# An antibody Fv against a phage head-tail adaptor

The target is a phage head-tail adaptor from Mahella australiensis.

Target sequence: MYWVVKAMDAIDAMIAATNNLIAENPSKISIHRTEYIEDENGGRKKVEITLPPFSGRLVPSAAKPQMVRDEAGGLVRASWTLIAPPEADIRVGSDVEDTFIVNGQTFKVVGVIYRKWHDQAYAIHAEAEVML

Starting Fv, with heavy (HC) and light (LC) chains each numbered sequentially: VH: DVQLQESGPSLVKPSQTLSLTCSVTGDSSDNYDWSWIRKFPGNRLEYMGYVLFERVTAYNPSLKSRISITRDTSKNQYYLDLNSVTTEDTATYYCANPSLDYWGQGTLVTVSA VL: DIVLTQSPATLSVTPGNSVSLSCRASQSVKNILHWYQQKSHESPRLLIKFANKLESGIPSRFSGSGSGTDFTLSINSVETEDFGMYFCQQQYNLISTFGGGTKLEIK

Here is the predicted structure of the unmutated complex.
């Protein structure tokens, strides 16, 4: 379908395009978040939570086609992109680690990129690396 | 910073397919989606269409089914194919992001027998 | 299609004077209306987005106003580098449209 005129703003149509793309091959994504926070005595405390799930689409990274071996000796692609709706809560940083599981493989978020129309996001591309 | 460069033939005969390439380089260039715009003689601008995520497209209905916009992510290039051209397709062709705040330099294509 | 009608088609002005350029839409585009400048042999340059938001790096003598169907680009104290074509563009629809342009020229 090459063009559909709807009574909707351009940003809403771009968000719909994201959701349609995800719906072609979706995965249920539950972010497991590990945070390090300061305790009462100035030490570090590890806090883990699992966020509410969202529908995303995990695709191989076209820019990084590198293969690695898993523990069983099989070849797997190291770098992936998680396509997510713009409202998804996905983080990267020195005191936070976001991970998720798809088909038995654990992935670590290593980058978060917002696709924007002007100042409004219509998709998130989270760069992820397979954890072995 | 993103840089755009249009390339392709400057002269095309009527009834042929006009094929143009937009090459995208620079920081974070793989994180943008792109569109095509053309400017006719007499300064009229026309938004031709765009591609999101390498495959989700929308086209100006005035071009009907003559237009195709595609992407090669391995080369970070975007393509415009316009079939069955006439002299009315003579224009300067630009690639740009969908927000139209980054534009290429433009390439003039003349359709003439 | 949302038609944008720009007036006047040509505007002659002596540098130092101020001008206003009009863009009228055939139906409401809310505030999703942008202004571009294009000089000969150059690509269009975004001046104003969302009717009244000045793009970074654009001189403050440029301003925009309006909403719905009637929009104005104002240039306070025109400078010699301001001569060229000016276009309005709506992005209320995914496939946007442009006005026919106003040529700003030296009087």
């Amino acid at each position: 379908m090459y063009w559909v005129v709807k009574a909707m703003d351009a940003i809403d149509a771009m968000i719909a395009a994201t959701n349609n793309l995800i719906a072609e091959n979706p995965s249920k994504i539950s972010i497991h978040r590990t945070e390090y926070i300061e305790d009462e005595n100035g030490g570090r405390k590890k806090v883990e939570i699992t966020l509410p799930p969202f529908s995303g689409r995990l695709v191989p990274s076209a820019a990084k086609p590198q293969m690695v071996r898993d523990e069983a000796g099989g070849l797997v692609r190291a770098s992936w992109t998680l396509i997510a709706p713009p409202e998804a809560d996905i983080r990267v940083g020195s005191d936070v680690e976001d991970t998720f599981i798809v088909n038995g493989q654990t992935f670590k978020v290593v980058g978060v990129i917002y696709r924007k129309w002007h100042d409004q996001a219509y998709a998130i591309h989270a760069e992820a690396e397979v954890m072995l | 910073d993103v840089q755009l460069q249009e390339s392709g033939p400057s002269l095309v005969k009527p009834s042929q397919t006009l094929s143009l390439t937009c090459s995208v380089t620079g920081d974070s260039s793989d994180n943008y989606d792109w569109s095509w715009i053309r400017k006719f003689p007499g300064n009229r601008l026309e938004y031709m269409g765009y591609v999101l995520f390498e495959r989700v497209t929308a086209y100006n209905p005035s071009l009907k089914s003559r237009i195709s916009i595609t992407r090669d992510t391995s080369k970070n290039q975007y393509y415009l194919d316009l079939n069955s051209v006439t002299t009315e397709d003579t224009a300067t062709y630009y690639c740009a992001n969908p927000s139209l705040d980054y534009w290429g330099q433009g390439t003039l294509v003349t359709v003439s027998a | 299609d949302i038609v944008l009608t720009q007036s006047p088609a040509t505007l002659s002005v002596t540098p130092g004077n101020s001008v206003s350029l009009s863009c009228r839409a055939s139906q409401s585009v809310k505030n999703i209306l942008h202004w571009y400048q294009q000089k000969s042999h150059e690509s269009p340059r975004l001046l104003i987005k969302f009717a009244n938001k000045l793009e970074s790096g654009i001189p403050s003598r440029f301003s925009g106003s309006g909403s719905g169907t009637d929009f104005t680009l104002s240039i306070n104290s025109v400078e010699t580098e301001d001569f060229g074509m000016y276009f309005c563009q709506q992005q209320y629809n995914l496939i946007s449209t442009f006005g026919g342009g106003t040529k700003l020229e030296i009087k």

All structures and binding outcomes described here come from computation, and none has been measured.

## Design 1: HC S99→P

Proline replaces HC S99 in CDR-H3. The starting antibody has no reliable placement on the target, so the serine has no identifiable partner.

The mutation is predicted to weaken binding and is dropped. The placement stays uncertain, leaving no contacts to explain the result.

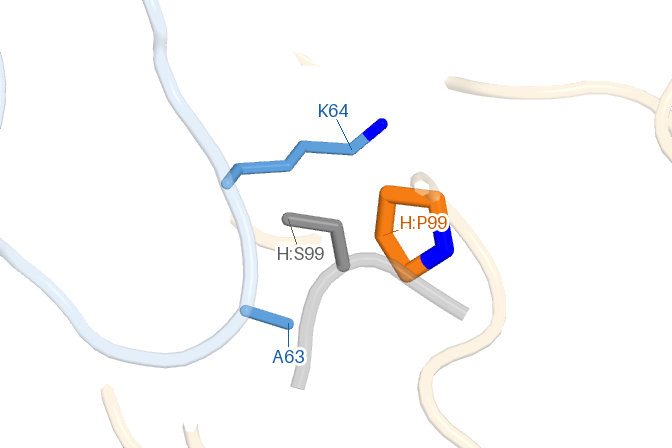
HC S99→P near target A63 and K64, with the old binder laid onto the new pose; the old side chain is gray, the new one orange and the target's residues blue. Each close-up shows one of several predicted models, with close polar atoms joined by dashes; only those that persist from model to model count as bonds in the text.

## Design 2: HC N31→T/F53→K

HC N31 in CDR-H1 becomes threonine, and HC F53 in CDR-H2 trades its ring for a positive charge. Neither old residue has dependable contacts.

This pair scores below the starting design, which remains the best so far. The model again fails to settle on a binding mode, so the loss cannot be traced to either mutation.

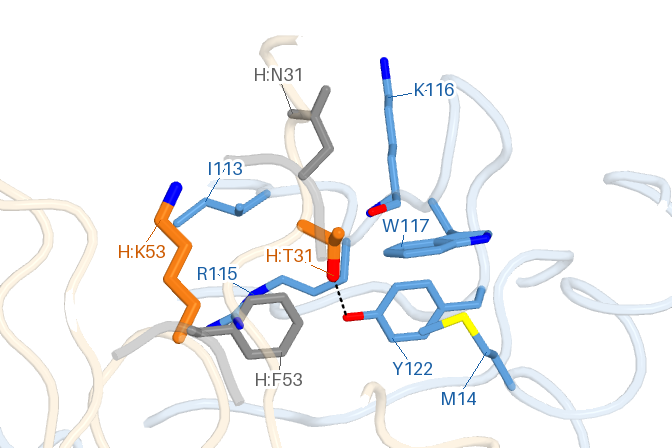
HC N31→T/F53→K with target M14, I113, R115, K116, W117 and Y122, the old binder laid onto the new pose.

## Design 3: LC Y92→I

In CDR-L3, LC Y92, also without a defined partner, gives way to the smaller, branched isoleucine.

Binding is predicted to strengthen, and this becomes the best design so far. The antibody now has a defined pose, in which LC I92 forms a backbone-to-backbone hydrogen bond with target A10. That bond does not use the side chain, so the benefit may be indirect: removing the bulky ring could let the loop approach the target's helix.

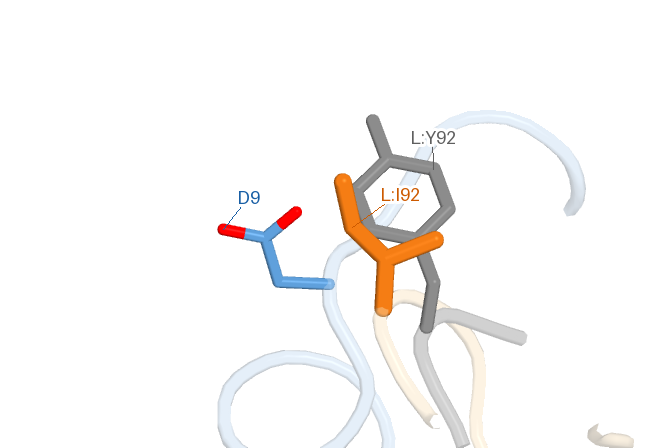
LC Y92→I beside target D9.

## Design 4: HC F53→K

With LC I92 in place, HC F53→K is tried alone. The phenylalanine rests against target A17, T18, L21, Y122 and A123, a largely nonpolar patch where helix meets strand.

The design scores far below the best so far and is discarded. Its pose is no longer reliable. Lysine probably fails to replace the ring's packing, and it would bring a positive charge into a sheltered site near target R115.

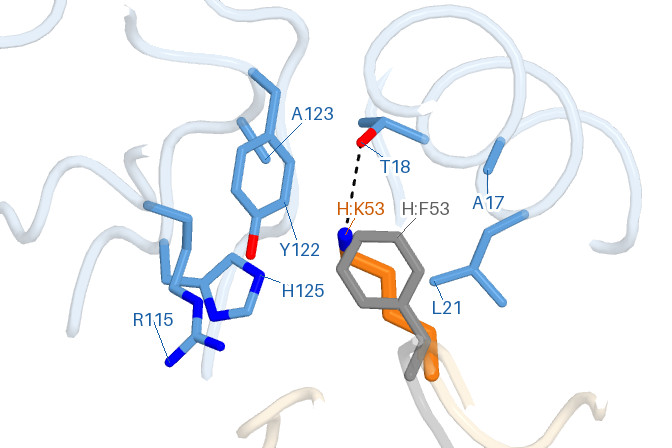
HC F53→K among target A17, T18, L21, R115, Y122, A123 and H125.

## Design 5: HC F53→W/LC L94→T

The same HC F53 becomes the larger tryptophan. In CDR-L3, LC L94, which lies against target A10 and M14, becomes threonine.

Together they are predicted to weaken binding, and neither is kept. The model loses its clear placement of the antibody. Tryptophan may crowd its site, or threonine may cover the nonpolar helix face poorly; this design cannot separate the two.

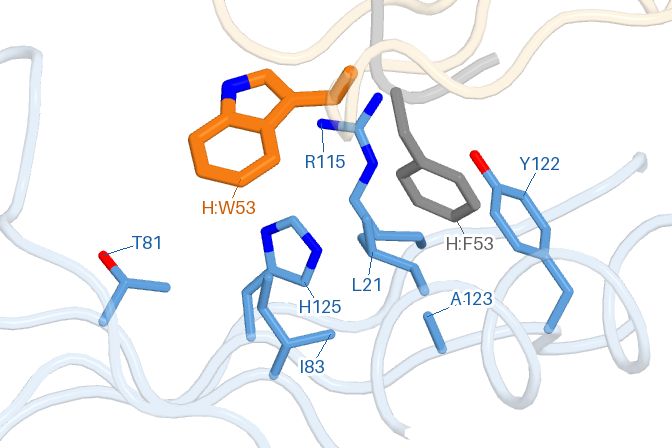
HC F53→W with target L21, T81, I83, R115, Y122, A123 and H125.

## Design 6: HC R55→S/S99→N

HC R55 in CDR-H2 forms a salt bridge with target E24, though it also sits near the like-charged target R57. HC S99 touches target H118 and hydrogen-bonds to its backbone. They become serine and asparagine, respectively.

The result scores below the best design so far and is set aside. HC N99 preserves both interactions with H118, whereas HC S55 has no lasting contact. Elsewhere, HC N31 leaves target I113, and LC Q91 loses a hydrogen bond to target W117. The missing salt bridge is a plausible cause, but so is a shift across the interface.

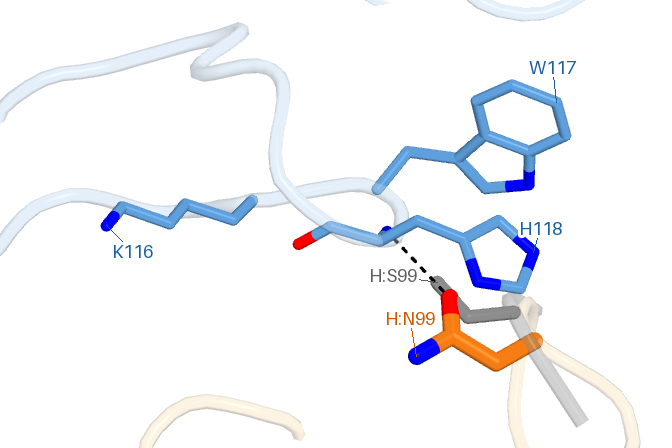
HC S99→N next to target K116, W117 and H118.

## Design 7: HC D30→S/S99→I

HC D30 in CDR-H1, which makes a backbone hydrogen bond with target R115, becomes serine. HC S99, the partner of target H118, becomes isoleucine.

Predicted binding weakens sharply, so both mutations are dropped. No dependable pose remains. Isoleucine cannot make a side-chain hydrogen bond, which may matter beside H118, although the change at HC 30 could also contribute.

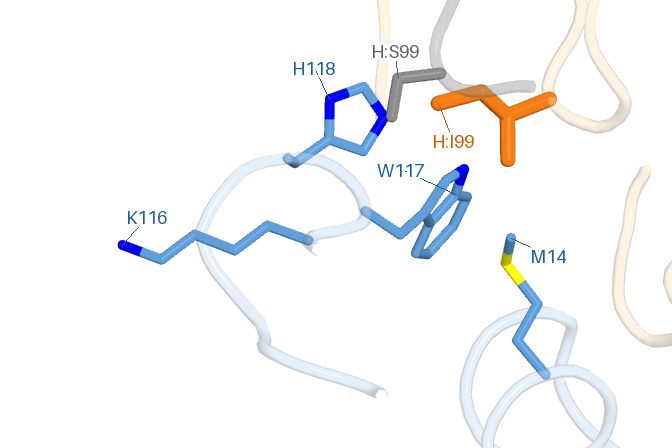
HC S99→I with target M14, K116, W117 and H118.

## Design 8: HC D30→F/F53→H

This time HC D30, with its backbone bond to target R115, becomes phenylalanine. HC F53, in the patch around target L21 and Y122, becomes histidine.

The pair scores far above the best design so far and takes its place. HC F30 keeps the backbone bond and adds packing against target A62 and A63. HC H53 still lies against target T18, L21 and Y122, now reaches H125, and hydrogen-bonds to both T18 and H125. Nearby, HC D33 gains packing on target R115, HC E54 forms a salt bridge with that arginine, and HC V56 meets target L21.

Histidine seems suited to a site that is nonpolar in part but also offers polar partners, since its compact ring can serve both. The gain nevertheless belongs to the pair, as neither mutation is tested alone.

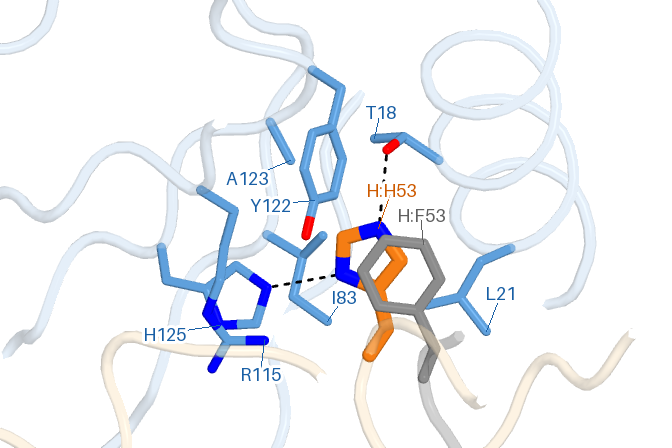
HC F53→H among target T18, L21, I83, R115, Y122, A123 and H125.

## Design 9: HC F30→Y/H53→Q

HC F30, lying against target A62 and A63, acquires a hydroxyl. HC H53, which combines packing with hydrogen bonds to target T18 and H125, becomes glutamine.

A large weakening of binding is predicted, and design 8 stands. HC Y30 only grazes target S61, A63, T81 and E127. HC Q53 keeps both hydrogen bonds but no longer presses against T18 or Y122. HC T73 also loses contact with target A62, and LC N93 loses a bond to the backbone of target M8. Poorer packing at either mutated site could explain the drop, even with the hydrogen bonds at HC 53 intact.

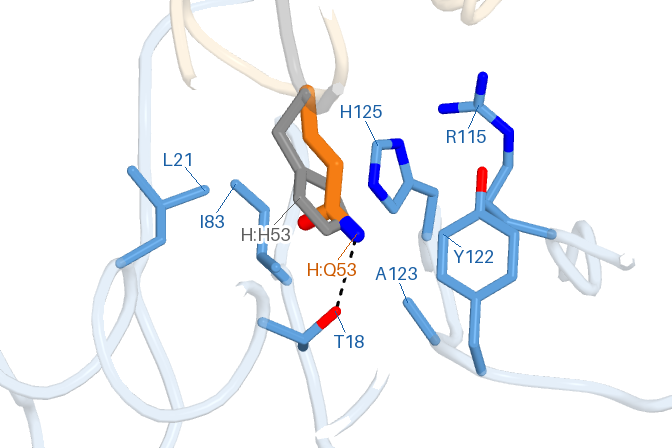
HC H53→Q with target T18, L21, I83, R115, Y122, A123 and H125.

## Design 10: HC D33→E/LC K49→D

HC D33 in CDR-H1 sits against target R115, forms a salt bridge with it and hydrogen-bonds to target Y122. Framework residue LC K49 touches target H118 and pairs with target D119. The mutations lengthen the first side chain and reverse the charge of the second.

This design falls far below the best so far in score and is not kept. Its placement becomes uncertain. An aspartate facing D119 would turn attraction into repulsion, and glutamate may be too long for the geometry at R115 and Y122. Either could be responsible.

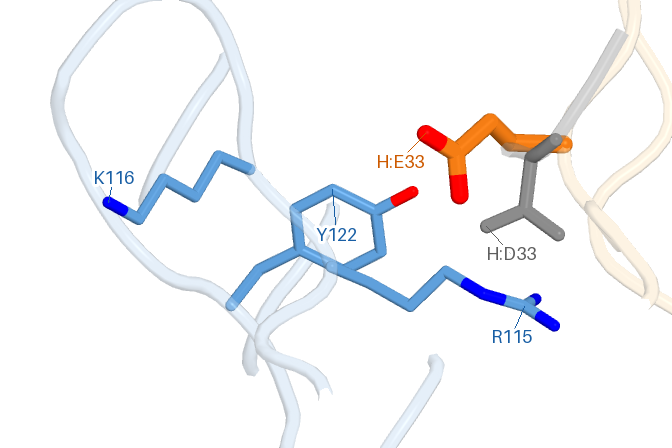
HC D33→E near target R115, K116 and Y122, with the variant laid onto the earlier design's pose.

## Design 11: HC F30→V/V56→A

Two nonpolar side chains shrink: HC F30, against target A62 and A63, and HC V56 in CDR-H2, against target L21.

The model predicts weaker binding, so design 8 is retained. HC V30 keeps only the backbone bond to target R115, and HC A56 makes no consistent contact. The salt bridge from LC K49 to target D119 also disappears. The shorter side chains probably cannot reach the surfaces their predecessors covered.

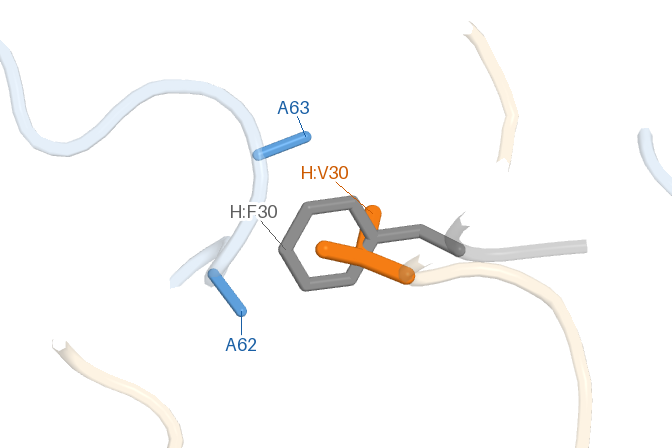
HC F30→V beside target A62 and A63.

## Design 12: HC P98→I/LC Q91→E

HC P98 in CDR-H3, which touches target M14, becomes isoleucine. LC Q91 in CDR-L3, which lies against target W117 and hydrogen-bonds to it, becomes glutamate.

The combination is predicted to strengthen binding and is carried forward as the best design so far. HC I98 contacts both M14 and W117. LC E91 retains the glutamine's interactions and adds a hydrogen bond to target H118, while LC L94 now reaches W117 too. The gain may come from enclosing the tryptophan more fully, from a carboxylate that accepts bonds from both rings, or from both.

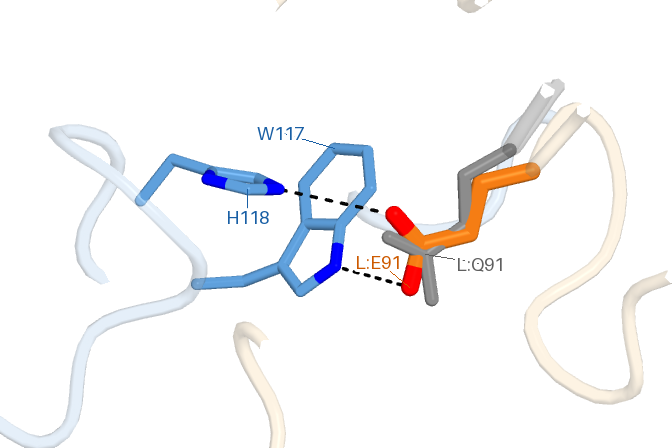
LC Q91→E with target W117 and H118.

## Design 13: LC F50→M/N93→Q

LC F50 in CDR-L2, resting against target W117 and H118, becomes methionine. LC N93 in CDR-L3, which only brushes target M8 and A10, becomes glutamine.

Predicted binding is essentially unchanged, and design 12 stays. Both new residues reproduce the old contacts. Flexible methionine can apparently cover the two target rings, suggesting that LC 50 need not be aromatic.

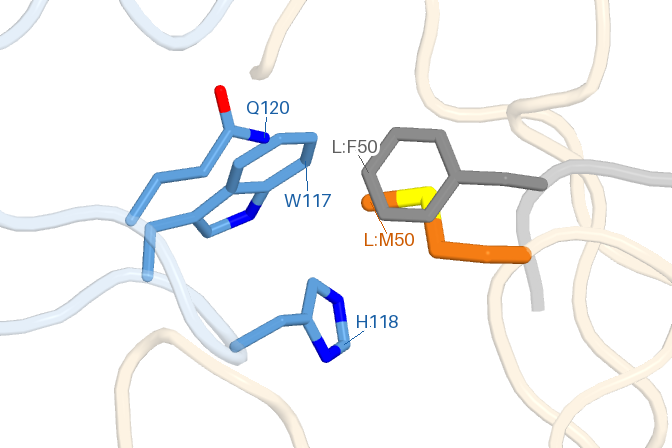
LC F50→M next to target W117, H118 and Q120.

## Design 14: HC S29→I/LC F50→I

Isoleucine replaces both HC S29 in CDR-H1, which has no regular target contact, and LC F50, the partner of target W117 and H118.

The design scores far below the best so far and is dropped. Neither isoleucine holds a contact with the target. Shorter than phenylalanine or methionine and branched near the backbone, LC I50 probably cannot reach the rings, though an effect of HC I29 on its own loop cannot be excluded.

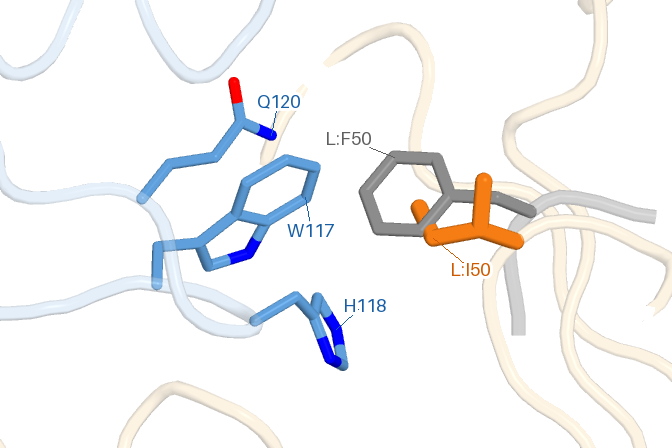
LC F50→I with target W117, H118 and Q120.

## Design 15: HC L52→Y/LC F50→Y

Tyrosine replaces HC L52 in CDR-H2, which touches target M14 and Y122, and LC F50, which covers target W117 and H118.

The pair is predicted to weaken binding and is not adopted. HC Y52 keeps the leucine's contacts and adds target A17, but LC Y50 only skims its two partners. CDR-H1 rearranges its contacts: HC F30 takes over target I113 from HC N31, which gains hydrogen bonds to the backbone of target Y114 and K116. HC D33 loses packing on target R115, and LC I32 leaves W117. The larger side chains may shift the antibody so that the new contacts do not repay those lost.

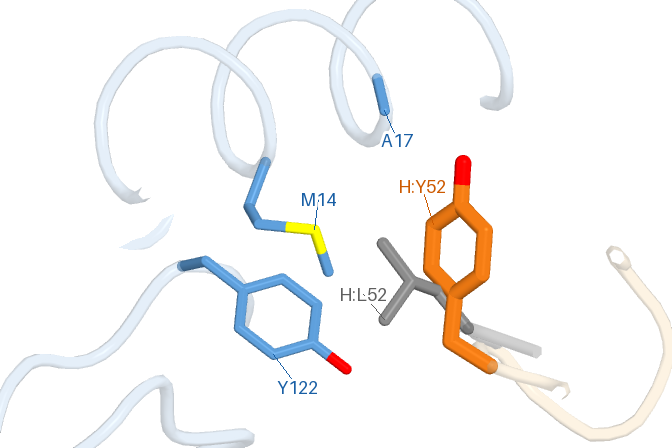
HC L52→Y among target M14, A17 and Y122.

## The resulting antibody

Design 12 is the best overall, carrying HC D30→F/F53→H/P98→I and LC Q91→E/Y92→I. It scores far above the starting design, and its interface is modelled with confidence.

Final sequence: VH: DVQLQESGPSLVKPSQTLSLTCSVTGDSSFNYDWSWIRKFPGNRLEYMGYVLHERVTAYNPSLKSRISITRDTSKNQYYLDLNSVTTEDTATYYCANISLDYWGQGTLVTVSA VL: DIVLTQSPATLSVTPGNSVSLSCRASQSVKNILHWYQQKSHESPRLLIKFANKLESGIPSRFSGSGSGTDFTLSINSVETEDFGMYFCQQEINLISTFGGGTKLEIK

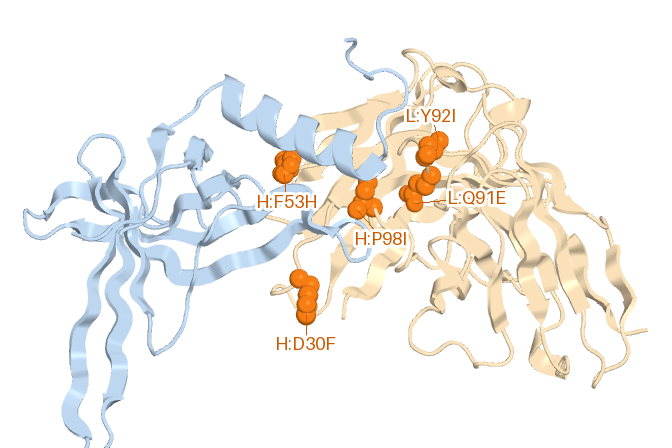
The whole final complex, with the target pale blue, the binder pale orange and the side chains that differ from the start as orange spheres.

## What this target wants from a binder

The predictions favor close packing around target M14, W117 and H118. Nonpolar side chains at HC L52, HC I98, LC I32 and LC L94 cover M14 or W117, while LC E91 and the small, polar HC S99 supply hydrogen bonds to the W117–H118 segment. LC 50 appears to need a nonpolar side chain with reach, such as phenylalanine or methionine. At LC 92, isoleucine is favored over tyrosine, with the backbone bonding to target A10.

Around target T18, L21, Y122 and H125, the predictions favor a compact ring that can both pack and hydrogen-bond, as HC H53 does, with HC V56 against L21. Phenylalanine is the best-supported choice at HC 30, though its contact with target A62 and A63 is not a steady feature of the final model.

The modelled charges are mostly complementary: HC D33 and E54 face target R115, LC K49 faces target D119, and LC K30 faces target D9. HC R55 is an exception, touching target L21 while lying near target R57.

The clearest thing to avoid is lysine at HC 53. With less certainty, because the mutations come in pairs, the predictions also disfavor an acid at LC 49, a longer acid at HC 33, isoleucine or tyrosine at LC 50, and substitutions that keep hydrogen bonds while giving up packing.